Student: The target is a pentapeptide repeat-containing protein from Nocardia panacis.

Target sequence: MNLTGVALPGTDLRALCLPGARLSNADLRRADLRGAFLADADLRGANLTEANLAGAHLTNADLTGTRCDGANLREADLAGATMIATSLEATDLTDAHGAPRSLRDTVLTAAKGLSPDRIRDFYRATSEDGF

Starting minibinder sequence: MIKEDLRKVVEAAKEDEDAASEEGIEEFFDQLEEIADKYEGEGLSEERMQRLKNKIKQLKSIAELVPGDEELMEDILDELYKIIESL

In silico complex, binder last:
Amino acid sequence: MNLTGVALPGTDLRALCLPGARLSNADLRRADLRGAFLADADLRGANLTEANLAGAHLTNADLTGTRCDGANLREADLAGATMIATSLEATDLTDAHGAPRSLRDTVLTAAKGLSPDRIRDFYRATSEDGF
Amino acid sequence: MIKEDLRKVVEAAKEDEDAASEEGIEEFFDQLEEIADKYEGEGLSEERMQRLKNKIKQLKSIAELVPGDEELMEDILDELYKIIESL
Repeated sequence: MNLTGVALPGTDLRALCLPGARLSNADLRRADLRGAFLADADLRGANLTEANLAGAHLTNADLTGTRCDGANLREADLAGATMIATSLEATDLTDAHGAPRSLRDTVLTAAKGLSPDRIRDFYRATSEDGF
Repeated sequence: MIKEDLRKVVEAAKEDEDAASEEGIEEFFDQLEEIADKYEGEGLSEERMQRLKNKIKQLKSIAELVPGDEELMEDILDELYKIIESL
């Protein structure tokens, strides 16, 4: 489904089935995406500021350049997600599952809910060749 | 030179037993940021300087999440040393 650049701020999208969806540059600020199925979705450049993604399935999603500041990612599945140059400022990552494929250039200022073991997993995802 | 100034800060932190403390982390990253600001427009391309600043910011955000984790801080310092040598 092609939703590139769509404006859906504050929209109720709970448990919506959107695997492989093209959501690049979408405006999803404050959207309710709890439990949404976003595996393999293209979210490059999307704005998820303050969005609720609790329990969302983001396996292998592309979050490159995505803004997730203040977003709720509690219990989200991030396995294999690409999070290059993603903003995770004050993002709630409590009980988030899975290791992202990459966190290169991603900033975690005031991120919440990461246990020490999870922080080490995230650090390892920032270490890539090619500085 | 920016490389020498950065290297001195990292090497001092590697020998500092308190580098992983809240205060040590703050002091260390403040010094790196100060050096990057001092050399703005000098020695490095705009692209490489921005990449360096982004990496400093990223590693600071991680270190601040777990003050007192000496092993993590040591890994961070080793990574920064490699980055500095690539400049």

All structures and binding outcomes here are computed predictions, not assay measurements.

The first candidate changes binder Leu52 to Phe and Gln58 to Asp, both in helix 3. What happens?

Tutor: It is predicted to bind more tightly and becomes the current lead. Phe52 rests against target Phe131, as leucine does. Gln58 hydrogen-bonds to the backbone of target Leu103 and Thr106, whereas Asp58 lies against target Arg104 and bonds to the backbone of target Asp105, despite their shared negative charge. Nearby, the binder gains contact with target Phe122 and loses contacts with target Val107 and Leu108. The substitutions arrive together, so neither gets sole credit.

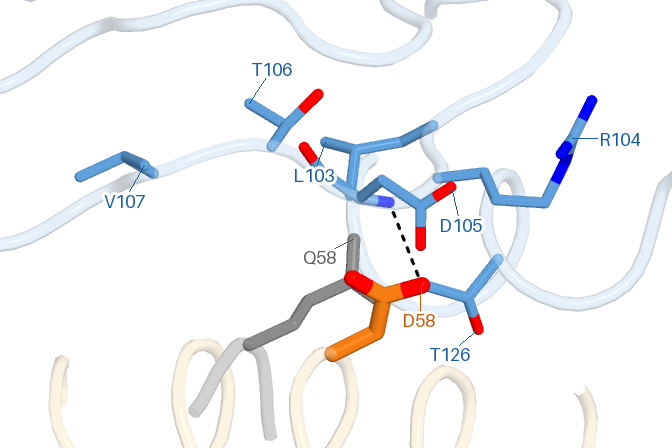
Gln58 to Asp beside target Leu103, Arg104, Asp105 and Thr106, with the old side chain gray, the new one orange and target residues blue. Throughout, dashed lines are the polar contacts of just the one model drawn; the text goes by what most predictions agree on, which may be fewer bonds.

Student: Keeping both, what about Lys55 to Glu in helix 3 with Leu72 to Pro in helix 4?

Tutor: Predicted affinity decreases sharply, and no reliable bound arrangement emerges. In the current lead, Lys55 hydrogen-bonds to target Thr126, and Leu72 sits against target Arg120 and Tyr123. Reversing a charge could hurt, as could placing proline in a helix.

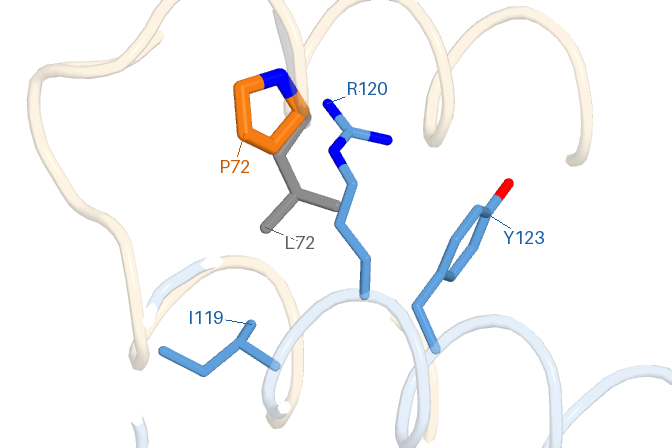
Leu72 to Pro, overlaid on the earlier design's pose, near target Ile119, Arg120 and Tyr123.

Student: How does Glu79 to Gly, in helix 4, fare?

Tutor: It is predicted to weaken binding. Glu79 lies against target Tyr123 and hydrogen-bonds to both it and target Ser127. Glycine has no side chain to make those bonds and only grazes the ring. The salt bridge from binder Asp75 to target Arg120 also disappears.

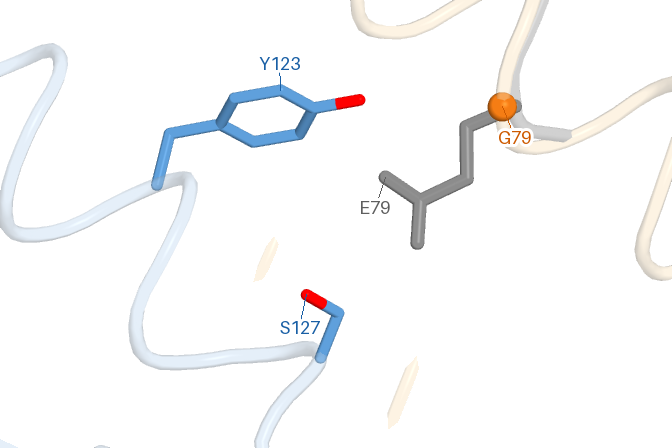
Glu79 to Gly beside target Tyr123 and Ser127.

Student: And Leu65 to Glu in helix 3, together with Ser86 to Asp in helix 4?

Tutor: By the model, this candidate is far less likely to bind, and its placement is uncertain. Leu65 covers target Ile119, while Ser86 hardly reaches target Phe131. Putting a charge against a nonpolar isoleucine seems the likelier problem, though the effects are not separated.

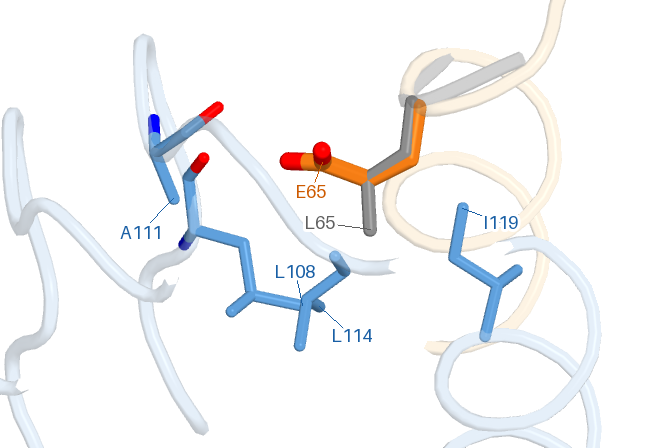
Leu65 to Glu, superimposed on the earlier design's pose, with target Leu108, Ala111, Leu114 and Ile119.

Student: What does Val66 to Ala do, in the loop between those helices?

Tutor: Predicted affinity increases, so Ala66 joins Phe52 and Asp58 in the current lead. Both valine and alanine touch target Ile119, and the contacts do not explain the gain. Perhaps a lone methyl group fits more easily than a branched side chain.

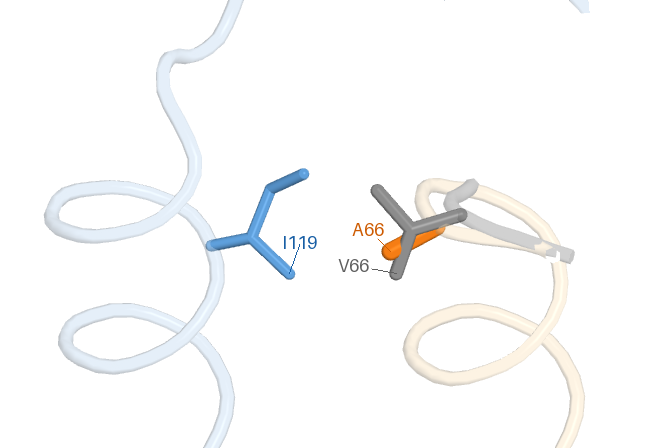
Val66 to Ala next to target Ile119.

Student: Suppose the substitution is Leu87 to Glu, at the binder's tail?

Tutor: That candidate is predicted to bind more weakly. Leu87 leans on target Phe131, but glutamate keeps no stable contact with the target. A carboxylate probably prefers water to that aromatic surface.

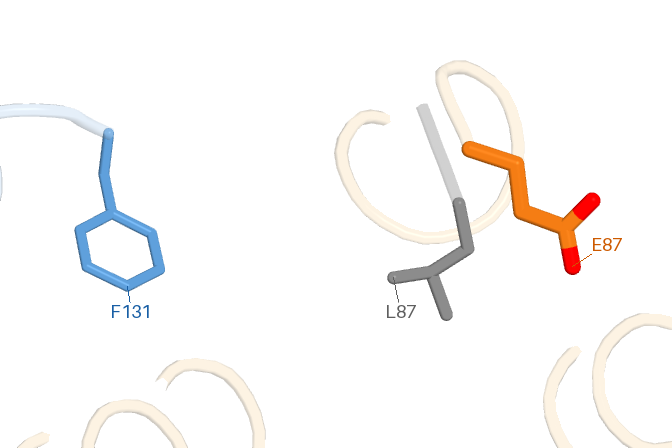
Leu87 to Glu next to target Phe131.

Student: What about Ile76 to Phe, in helix 4?

Tutor: Predicted affinity decreases. Either side chain meets target Tyr123, but with phenylalanine, binder Asp75 loses its backbone hydrogen bond to that tyrosine, and binder Ile62 loses touch with target Phe122. The larger ring may nudge its neighbors out of place.

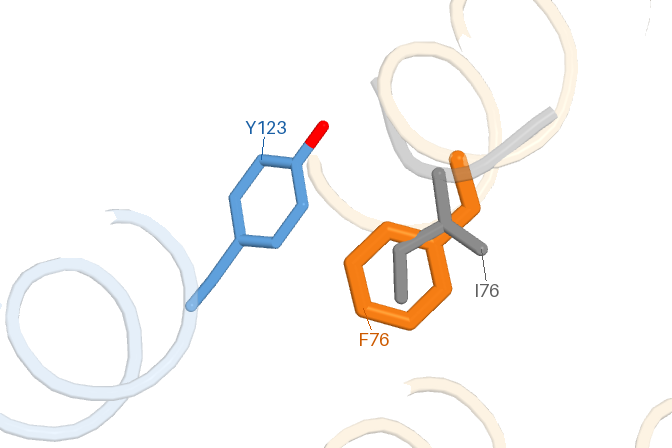
Ile76 to Phe beside target Tyr123.

Student: And Leu72 to Asp, in the same helix?

Tutor: This is predicted to weaken binding greatly, leaving no dependable picture of the complex. Leu72 offers target Tyr123 a nonpolar surface. Aspartate is shorter, charged and less suited to a helix, so it may compromise both packing and local structure, as proline might.

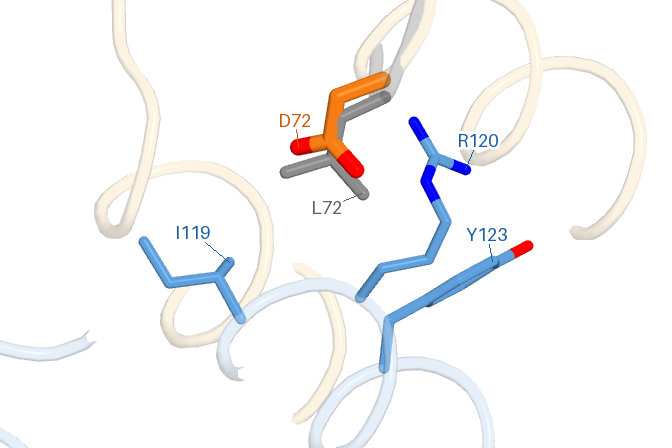
Leu72 to Asp, overlaid on the earlier design's pose, with target Ile119, Arg120 and Tyr123.

Student: In helix 3, what comes of Asn54 to Asp plus Ile62 to Ala?

Tutor: The pair is much less likely to bind, by the model, which cannot place it with confidence. In the current lead, Asn54 touches target Asp105, and Ile62 nestles against target Phe122 and Tyr123. Asp54 could repel the target's aspartate, and alanine could leave a gap beside the rings.

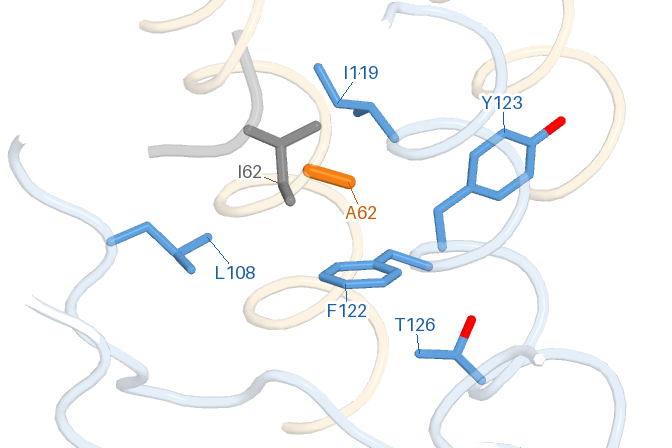
Ile62 to Ala among target Leu108, Ile119, Phe122, Tyr123 and Thr126.

Student: How about Ala66 to Tyr and Asp69 to Tyr, both in the loop?

Tutor: Predicted affinity decreases steeply, and the new contacts cannot be trusted. Ala66 sits against target Ile119, while Asp69 only brushes target Arg120. Two bulky rings may be more than this stretch can accommodate.

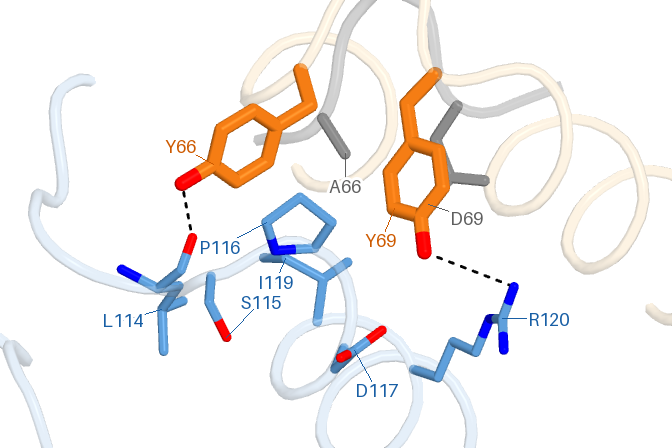
Ala66 to Tyr and Asp69 to Tyr near target Pro116, Ile119 and Arg120.

Student: What happens with Lys55 to Leu alone?

Tutor: It is predicted to bind far more weakly. Lys55 hydrogen-bonds to the backbone of target Thr126, whereas leucine cannot and only skims target Thr126 and Phe131. The position seems to need a long hydrogen-bond donor, which would also fit the earlier glutamate candidate.

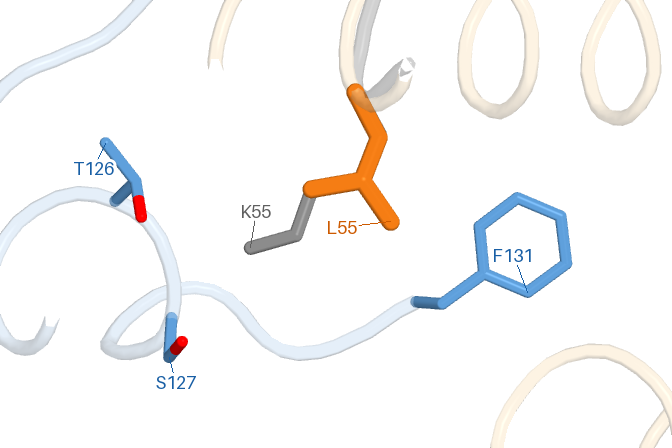
Lys55 to Leu beside target Thr126, Ser127 and Phe131.

Student: And Ile62 to Phe combined with Ile76 to Leu?

Tutor: Together they are predicted to weaken binding severely, with no convincing placement on the target. Both isoleucines contact target Tyr123, and Ile62 also meets target Phe122. The replacements are still hydrophobic, which suggests that shape matters around these rings.

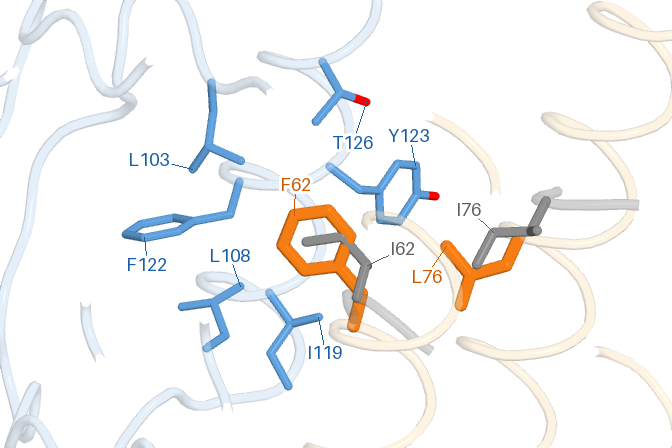
Ile62 to Phe and Ile76 to Leu around target Ile119, Phe122 and Tyr123.

Student: What about Leu65 to Gln with Ala66 to Met?

Tutor: By the model, binding is much less likely, and the bound geometry is unresolved. Both original residues touch target Ile119. Glutamine brings a polar amide to that nonpolar spot, and methionine adds bulk; either could be responsible.

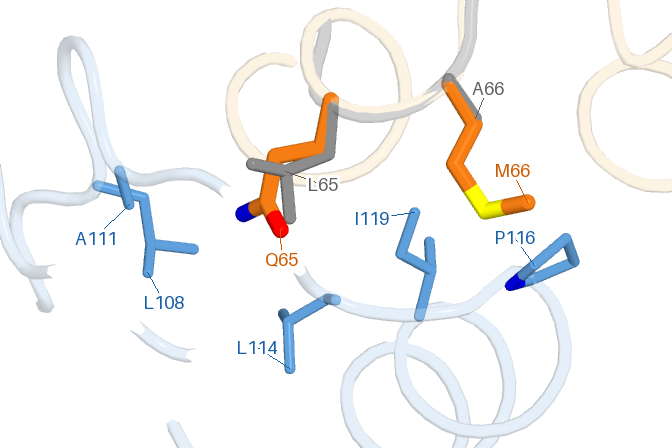
Leu65 to Gln and Ala66 to Met, laid over the earlier design's pose, near target Leu114, Pro116 and Ile119.

Student: How does Ile62 to Met fare alongside Ile83 to Val, in helix 4?

Tutor: There is a large decrease in predicted affinity, without a trustworthy complex to inspect. Flexible methionine may fit target Phe122 and Tyr123 less snugly than Ile62, while valine may cover less of target Phe131 than Ile83 does. Their shares are unknown.

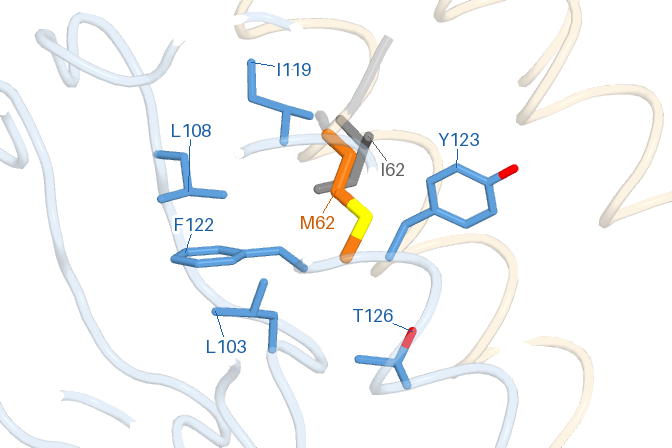
Ile62 to Met among target Leu108, Ile119, Phe122 and Tyr123.

Student: What does Asp58 to Asn do?

Tutor: The candidate is predicted to bind more weakly. Asn58 gives up aspartate's contacts with target Arg104 and Asp105 and bonds to the backbone of target Leu103 and Thr106, like the starting glutamine. Binder Ser61 regains its bond to the backbone of target Leu108, but binder Asn54 loses target Asp105. Extra hydrogen bonds need not mean tighter predicted binding.

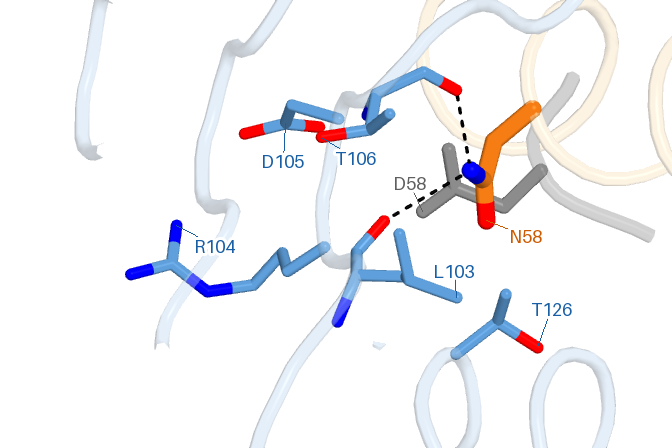
Asp58 to Asn beside target Leu103, Arg104, Asp105, Thr106 and Thr126.

Student: And Asp58 to Glu?

Tutor: It is predicted to weaken binding greatly. Glutamate keeps the contacts with target Arg104 and Asp105 and adds one with target Thr126, so the contacts do not account for the drop. Taken with asparagine, this suggests that both aspartate's charge and its short reach matter.

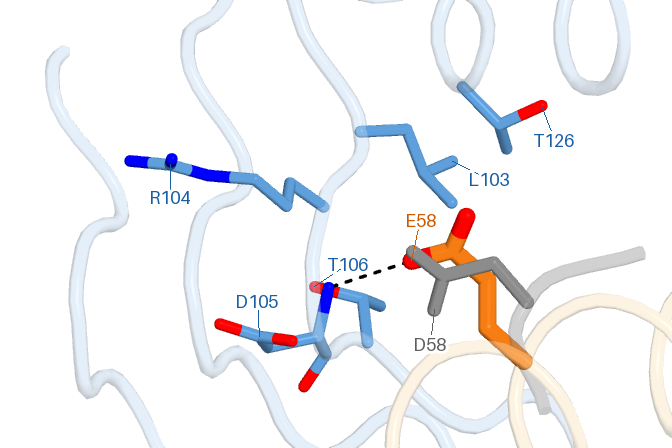
Asp58 to Glu beside target Leu103, Arg104, Asp105, Thr106 and Thr126.

Student: Which design is best overall?

Tutor: The current lead, carrying Leu52 to Phe, Gln58 to Asp and Val66 to Ala. It is predicted to bind far more tightly than the start, with a confidently modelled interface.

Final sequence: MIKEDLRKVVEAAKEDEDAASEEGIEEFFDQLEEIADKYEGEGLSEERMQRFKNKIKDLKSIAELAPGDEELMEDILDELYKIIESL

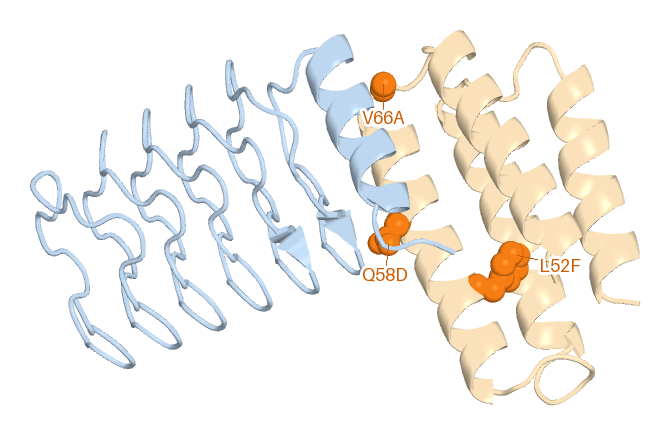
The whole final complex, with the target pale blue, the binder pale orange and side chains that differ from the start as orange spheres.

Student: So what does this target want from a binder?

Tutor: The predictions favor closely fitted nonpolar side chains on three target patches. Around target Tyr123, binder Leu59, Ile62, Leu72 and Ile76 supply aliphatic packing, with Ile62 also reaching target Phe122. Target Phe131 is covered by binder Phe52, Ile83 and Leu87, along with Arg51. Target Ile119 takes binder Leu65 and a small residue, alanine, at 66.

Among the binder's polar residues, they favor Lys55 reaching the backbone of target Thr126, Glu79 bonding to target Tyr123 and Ser127, and a short acid, Asp58, beside target Arg104. Binder Asp75 also pairs with target Arg120, though no candidate alters it.

They argue against acids on the nonpolar patches, extra bulk at binder position 76, and stripping the hydrogen-bonding groups from 55 or 79. Less certainly, because the evidence comes from paired substitutions, they also discourage reshaping Ile62, crowding the binder's loop and putting proline in helix 4.